Substitutions in a minibinder against a VapC family toxin

The target is a type II toxin-antitoxin system VapC family toxin from Moraxella boevrei.

Target sequence: MAGLDTNSLVRYLTQDDVLQSQLASDLIDNAQISSLFIPITVILKLEWVLRSRYKFDKYRLIDVIQRLISIQSLQISHENALLNAVWLYRSHSADFADCLQTALTQDENQSPRYTFDQNASKMVDNINYND

Starting minibinder sequence: MLFVARRAAETARRALEAARQTGSPEARRLARDLFQFVIRVGREHRDDDDEEGEEIHKYAFNSRLLLDAFFPGASNQ

All structures and binding outcomes here are computed predictions, not measurements.

Q: The starting binder is the first parent sequence, and it has no reliably placed contacts with the target. What do Leu65→Phe and Ala69→Leu, in its third helix, do?

A: The candidate is less likely to bind, by the model. The larger hydrophobic side chains yield no dependable pose, and the parent sequence stays.

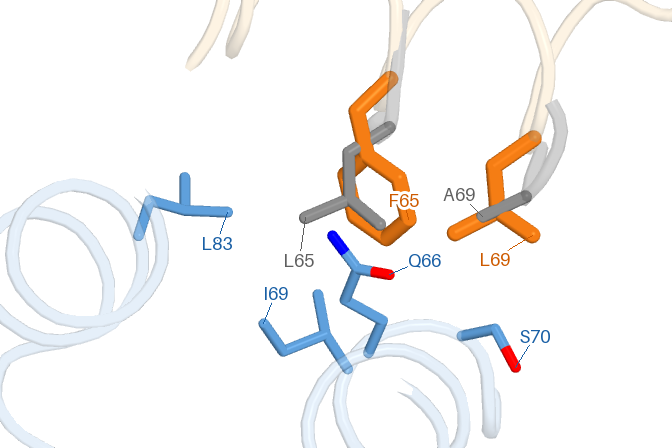
Leu65→Phe and Ala69→Leu near target Gln66, Ile69, Ser70 and Leu83, with old side chains in gray, new ones in orange and target residues in blue. The close-ups each come from a single predicted structure, whose polar contacts are dashed; only those that persist from model to model count as bonds in the text.

Q: Binder Arg13, in the first helix, and Lys58 and Phe61, in the third, have no established partners. How do Arg13→Gln, Lys58→Thr and Phe61→Met fare?

A: Predicted affinity decreases, so they are dropped. The candidate loses two positive charges and an aromatic ring, but with its placement uncertain, no contact explains the result.

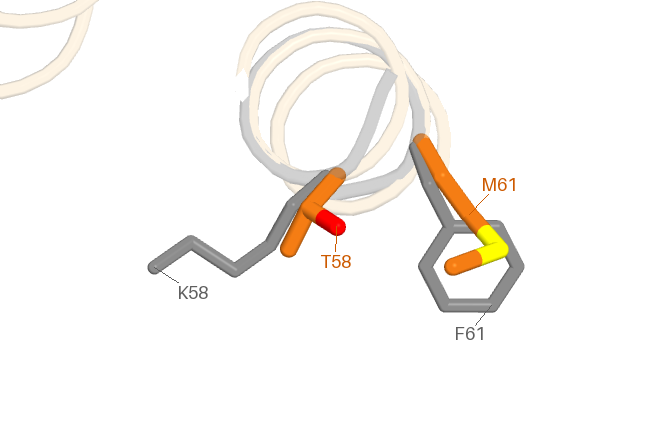
Phe61→Met and Lys58→Thr, with the old binder overlaid on the new pose and no target residue close enough to draw.

Q: What about Leu65→Gln, Ala69→Tyr and Phe70→Asn, at third-helix positions without defined contacts?

A: This more polar set is computed to be unfavorable and is discarded. The binder still finds no convincing site.

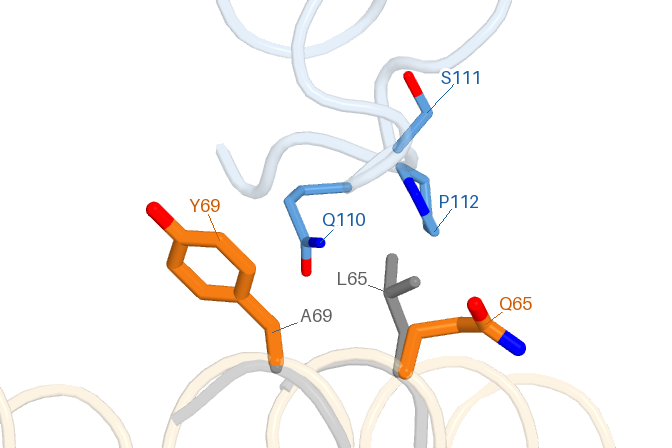
Leu65→Gln and Ala69→Tyr near target Gln110, Ser111 and Pro112, with the old binder overlaid on the new pose.

Q: Binder Arg20, in the first helix, and Phe61 and Asn62, in the third, also lack known partners. What follows from Arg20→Glu, Phe61→Tyr and Asn62→Trp?

A: By the model, binding becomes less likely. The charge reversal and added aromatic bulk leave the pose unresolved, and the parent sequence is retained.

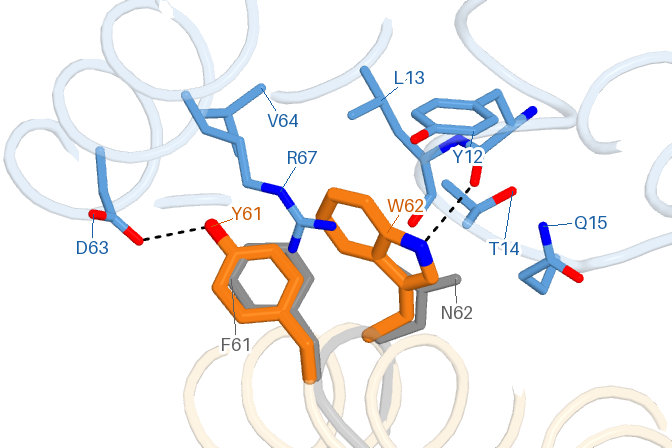
Phe61→Tyr and Asn62→Trp near target Tyr12, Leu13, Asp63 and Arg67, with the old binder overlaid on the new pose.

Q: With the parent sequence still unplaced, how does a candidate with Arg13→Gln, Lys58→Val and Phe61→Tyr compare?

A: Its predicted affinity decreases, and it is set aside. No trustworthy interface emerges to show why.

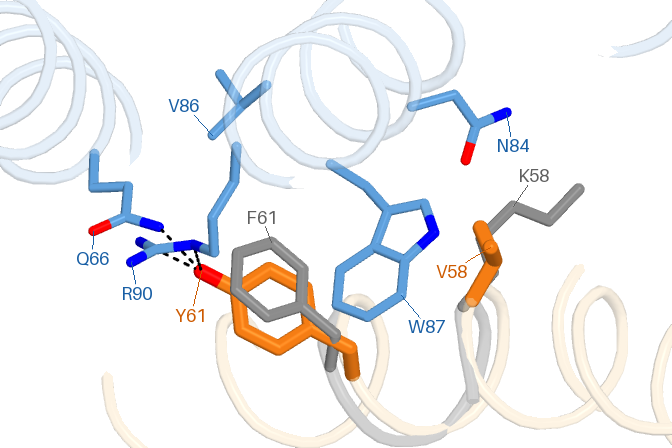
Phe61→Tyr and Lys58→Val near target Gln66, Asn84, Val86, Trp87 and Arg90.

Q: What happens with Arg20→Glu, Phe61→Tyr and Leu65→Val, again replacing residues with no assigned contacts?

A: The combination is computed to be unfavorable, so the parent sequence stands. Valine suits a helix less well than leucine, but the uncertain pose offers no firm explanation.

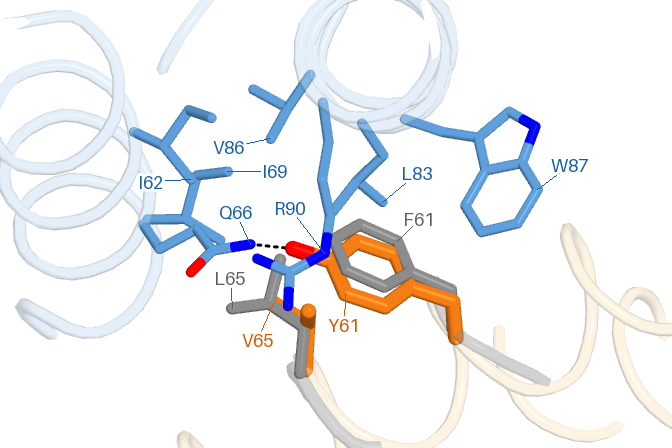
Phe61→Tyr and Leu65→Val near target Ile62, Gln66, Leu83, Val86 and Trp87.

Q: Neither Glu54 nor Leu65, in the binder's third helix, has a settled partner. What do Glu54→Gln and Leu65→Phe do together?

A: Predicted affinity increases greatly, and this becomes the parent sequence. The binder now docks, with Phe65 against target Ile65, Gln66, Leu83 and Val86 and a backbone hydrogen bond to Gln66. Gln54 only grazes target Trp87. The ring probably anchors the binder on this largely hydrophobic helical surface. Yet Phe65 gave no clear pose alongside Leu69, so either that leucine interfered or removing the charge at 54 also matters.

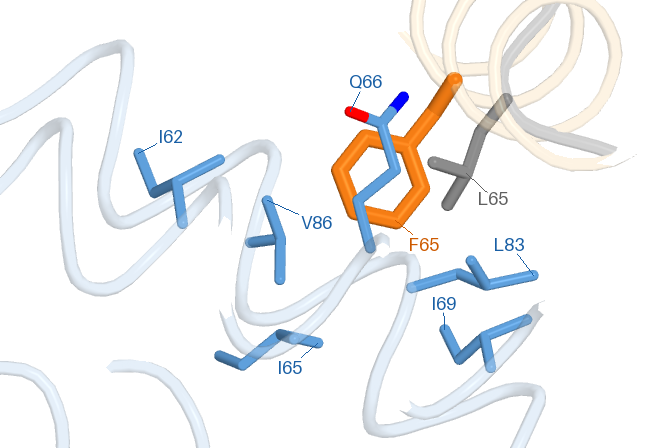
Leu65→Phe among target Ile62, Ile65, Gln66, Ile69, Leu83 and Val86.

Q: Binder Lys58 now lies against target Asn84 and Trp87, Asn62 touches Leu83 and hydrogen-bonds to Asn84, and Phe70 rests on Ile69 and Ser70. What comes of Lys58→Arg, Asn62→Ile and Phe70→His?

A: The candidate is more likely to bind, by the model, and all three are carried forward. Arg58 hydrogen-bonds to Asn84 while staying against Trp87, Ile62 packs against Leu83 and Asn84, and His70 keeps Ile69. Binder Arg20 also gains target Ile33 and Ser34, and Phe65 reaches target Ile62. Plausibly, arginine takes over the polar role while isoleucine better suits the leucine opposite, though their effects cannot be separated.

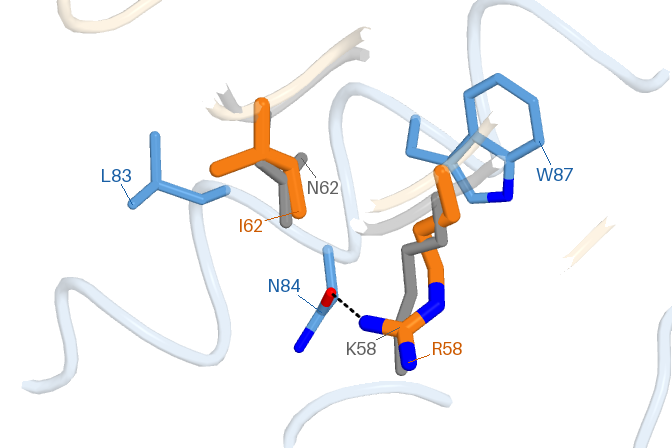
Asn62→Ile and Lys58→Arg beside target Leu83, Asn84 and Trp87.

Q: Binder Arg13 hydrogen-bonds to target Asn80, His57 leans on Trp87, and Phe65 sits among Ile62, Ile65, Gln66, Ile69, Leu83 and Val86. What is the effect of Arg13→Lys, His57→Gln and Phe65→Met?

A: Predicted affinity decreases sharply, and the parent sequence stays. Lys13 and Gln57 keep the old contacts, but Met65 loses the target isoleucines and the backbone hydrogen bond. Binder Ala69 replaces His70 against target Ile69. The likeliest cause is that a slender, flexible chain cannot cover the patch as a ring does.

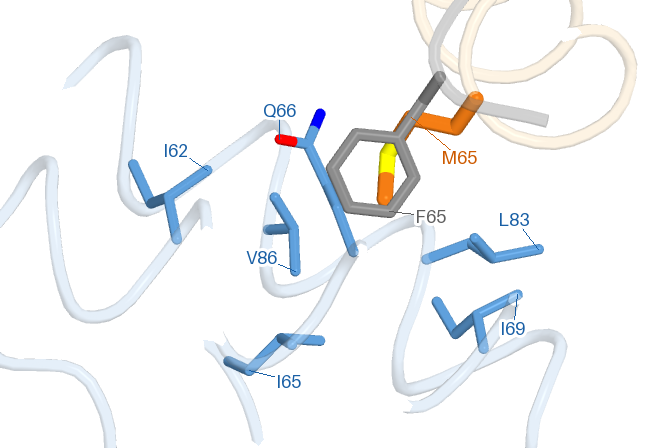
Phe65→Met among target Ile62, Ile65, Gln66, Ile69, Leu83 and Val86.

Q: In the third helix, binder Arg64 brushes target Gln66 and Ala69 sits against Ser70. How do Arg64→Tyr and Ala69→Gln fare?

A: They are computed to be strongly unfavorable and are dropped. The pose is no longer reliable. There may be little room for a longer side chain at 69, although Tyr64 could also be responsible.

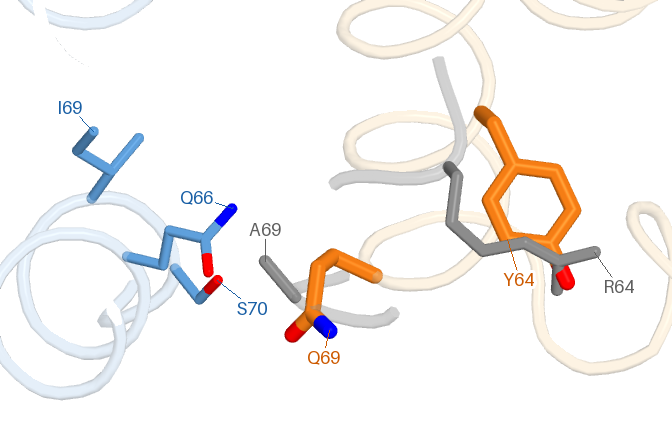
Ala69→Gln and Arg64→Tyr near target Gln66, Ile69 and Ser70.

Q: Binder Phe3 and Ile39, in the first and second helices, make no lasting target contact, while Phe65 occupies the hydrophobic patch. What do Phe3→Arg, Ile39→Ser and Phe65→Leu do?

A: Binding is less likely, by the model, so none is kept. Leu65 touches only target Gln66 and Leu83, suggesting that hydrophobicity without the ring's breadth is not enough. Arg3 and Ser39 stay off the interface but might affect the binder's fold.

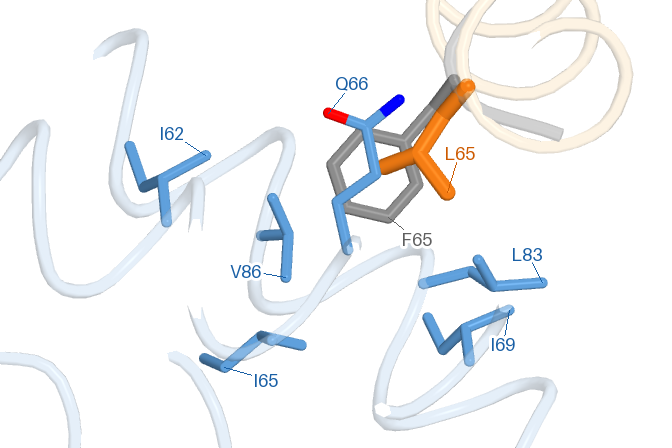
Phe65→Leu among target Ile62, Ile65, Gln66, Ile69, Leu83 and Val86.

Q: Binder Arg20 touches target Ile33 and hydrogen-bonds to Ser34 and Gln72, all in loops. Binder Ile62 meets Leu83 and Asn84, and Asp68 skims Gln66. What follows from Arg20→Trp, Ile62→Val and Asp68→Asn?

A: Predicted affinity decreases, leaving the parent sequence in place. Trp20 keeps Ile33 but loses the hydrogen bonds, Val62 retains only Leu83, and Asn68 remains marginal. Phe65 also slips from target Ile62. These loops probably suit arginine's long reach and multiple donors, though reduced packing may contribute.

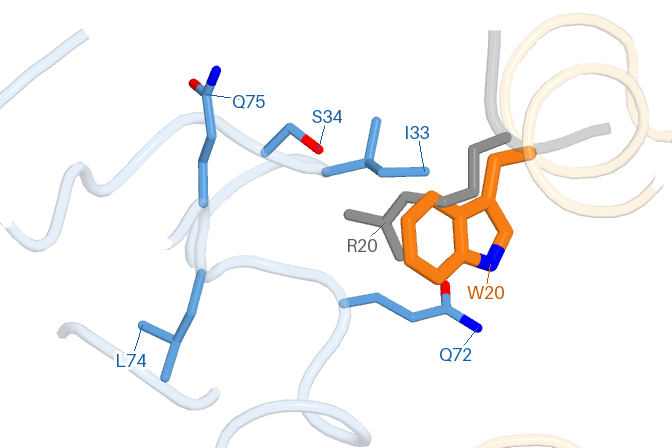
Arg20→Trp near target Ile33, Ser34, Gln72, Leu74 and Gln75.

Q: Binder Gln54 grazes target Trp87, His57 packs against it, and Phe65 covers the hydrophobic patch. How does the candidate with Gln54→Met, His57→Leu and Phe65→Ser compare?

A: It is much less likely to bind, by the model, and is discarded. Met54 and Leu57 both rest on Trp87, but Ser65 only hydrogen-bonds to Gln66 and touches Leu83. Binder Arg13 loses Asn80, and Arg20 gives up Ile33 and the Gln72 backbone while forming a salt bridge with target Glu79. The new contacts apparently cannot make up for the missing ring and these other losses.

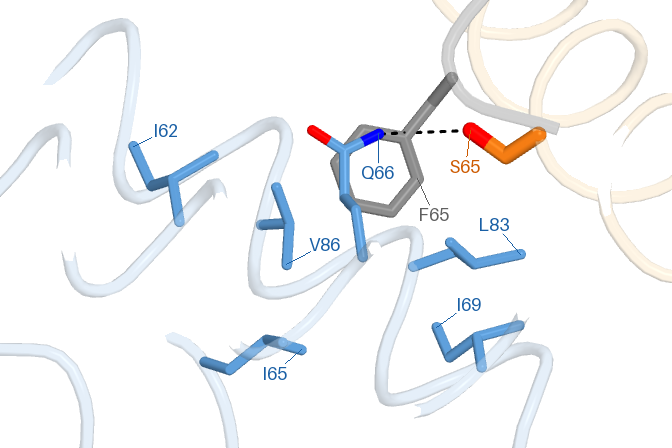
Phe65→Ser among target Ile62, Ile65, Gln66, Ile69, Leu83 and Val86.

Q: Binder Arg32 in the second helix, Glu55 in the third and Asn76 in the terminal loop have no persistent target contacts. What happens with Arg32→Ile, Glu55→Gln and Asn76→Pro?

A: The set is computed to be favorable and gives the new parent sequence. None of the new residues steadily touches the target either, so contacts do not explain the gain. An effect on the binder's own conformation is possible.

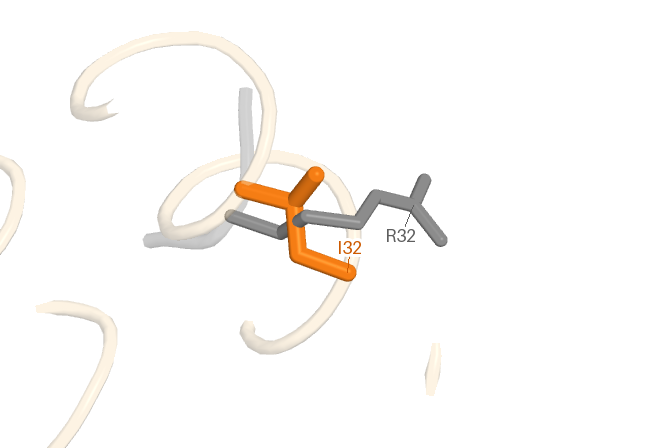
Arg32→Ile, with no target residue close enough to draw.

Q: Binder Phe61 lies across target Val86, Trp87 and Arg90, binder Ile62 meets Leu83 and Asn84, and His70 touches Ile69. What do Phe61→Tyr, Ile62→Gln and His70→Phe do?

A: Predicted affinity decreases steeply, and they are dropped. Tyr61 gains a hydrogen bond to Gln66 but loses Val86, Gln62 hydrogen-bonds to Asn84 but loses Leu83, and Phe70 moves to Ser70 and Gln72. Trading hydrophobic packing for hydrogen bonds seems costly here, perhaps because polar groups must shed water to enter the interface.

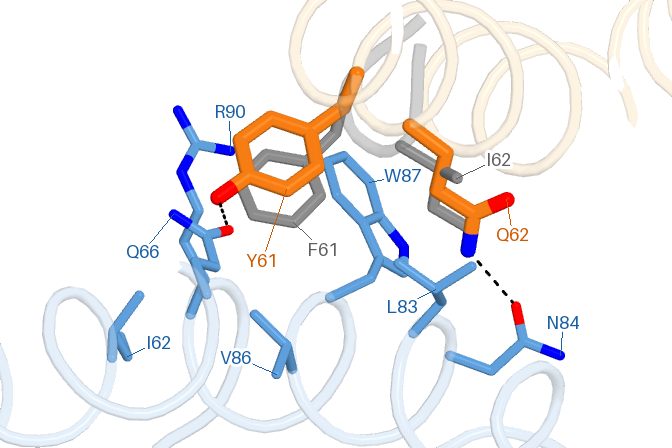
Phe61→Tyr and Ile62→Gln near target Gln66, Leu83, Asn84, Val86, Trp87 and Arg90.

Q: Binder Asp68 has only glancing contact with target Gln66, and Ala69 sits against Ser70. What is the result of Asp68→Val and Ala69→Gly?

A: By the model, this candidate is less likely to bind, and the parent sequence holds. Val68 just brushes Gln66, Gly69 hardly reaches Gln66 and Ser70, and binder His70 shifts from target Ile69 to Ser70. Losing alanine's methyl probably loosens the fit, and both new residues are poorer helix formers than alanine.

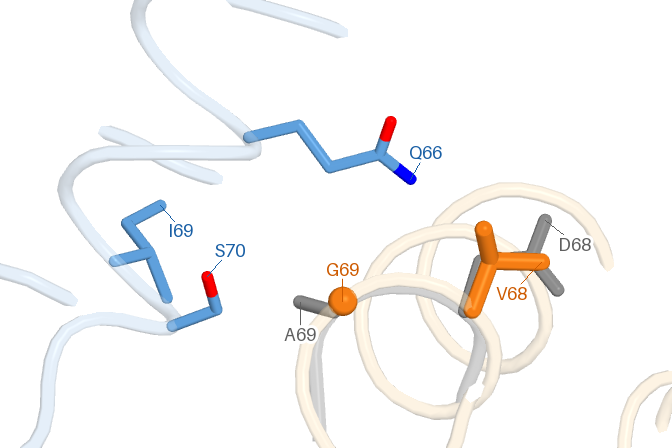
Ala69→Gly and Asp68→Val near target Gln66, Ile69 and Ser70.

Q: Binder Phe61 contacts target Val86, Trp87 and Arg90, while Arg64 skims Gln66. How do Phe61→Trp and Arg64→Ile fare?

A: The pair is computed to be unfavorable and is not kept. Both new residues keep the old partners, but binder His57 loses target Trp87. The larger ring may crowd its neighbor without gaining anything, though Ile64 cannot be excluded as the cause.

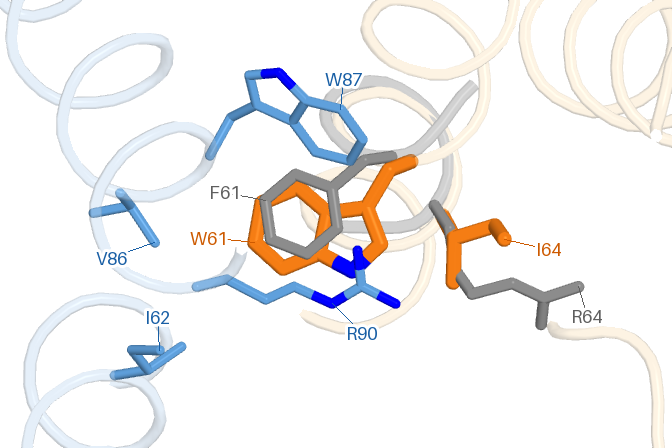
Phe61→Trp and Arg64→Ile near target Ile62, Val86, Trp87 and Arg90.

Q: Binder Arg13 hydrogen-bonds to target Asn80, binder Ile62 touches Leu83 and Asn84, and Asp68 brushes Gln66. What comes of Arg13→Pro, Ile62→Val and Asp68→Gln?

A: Predicted affinity decreases greatly, so the parent sequence stays. Pro13 touches Asn80 without the hydrogen bond, Val62 keeps its partners, and Gln68 has no steady contact. The pose shifts: binder Gln55 reaches target Val124 and Arg58 reaches Leu88 and Gln106, while Arg20 loses Ile33 and the Gln72 backbone and Phe61 loses Arg90. Proline may distort the first helix and upset the docking.

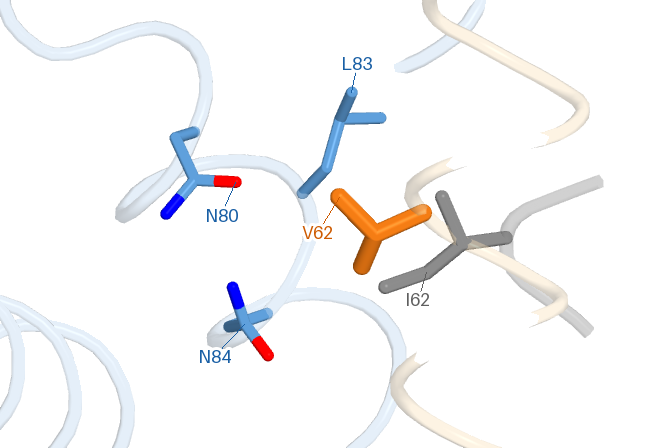
Ile62→Val beside target Asn80, Leu83 and Asn84.

The best design overall carries Arg32→Ile, Glu54→Gln, Glu55→Gln, Lys58→Arg, Asn62→Ile, Leu65→Phe, Phe70→His and Asn76→Pro. It has a confidently modelled interface and is far more likely to bind than the starting sequence, by the model.

Final minibinder sequence: MLFVARRAAETARRALEAARQTGSPEARRLAIDLFQFVIRVGREHRDDDDEEGQQIHRYAFISRFLLDAHFPGASPQ

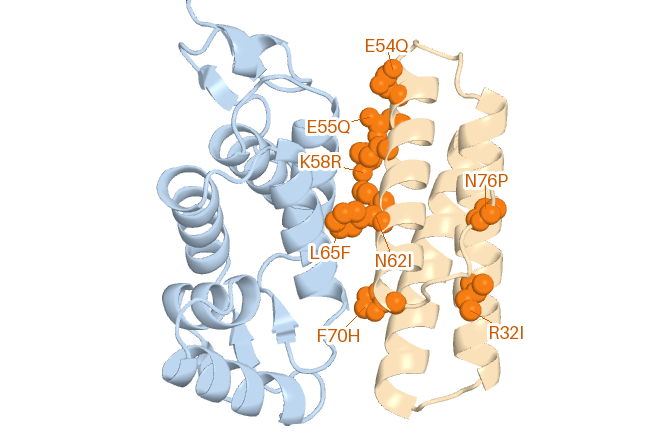
The final complex, with the target in pale blue, the binder in pale orange and side chains that differ from the start as orange spheres.

The predictions favor a binder whose third helix presents a hydrophobic face to the target's helices. At its center is Phe65, covering target Ile62, Ile65, Gln66, Ile69, Leu83 and Val86. Binder Phe61 spans Val86, Trp87 and Arg90, while binder Ile62 and Leu66 pack against Leu83. Toward the ends of this face, binder His57 and Arg58 lie on target Trp87, a small Ala69 fits against Ser70, and His70 meets Ile69. Long hydrogen-bond donors suit the polar margins: binder Arg58 for target Asn84, Arg13 for Asn80, and Arg20 for Ser34 and the Gln72 backbone.

Because substitutions came in groups, the cautions are inferences. The predictions argue against non-aromatic residues at binder position 65, tyrosine or tryptophan at 61, polar or smaller residues at 62, and either glycine or bulk at 69. They also discourage proline in the first helix, losing the arginine at 20, and giving up central hydrophobic packing for extra hydrogen bonds.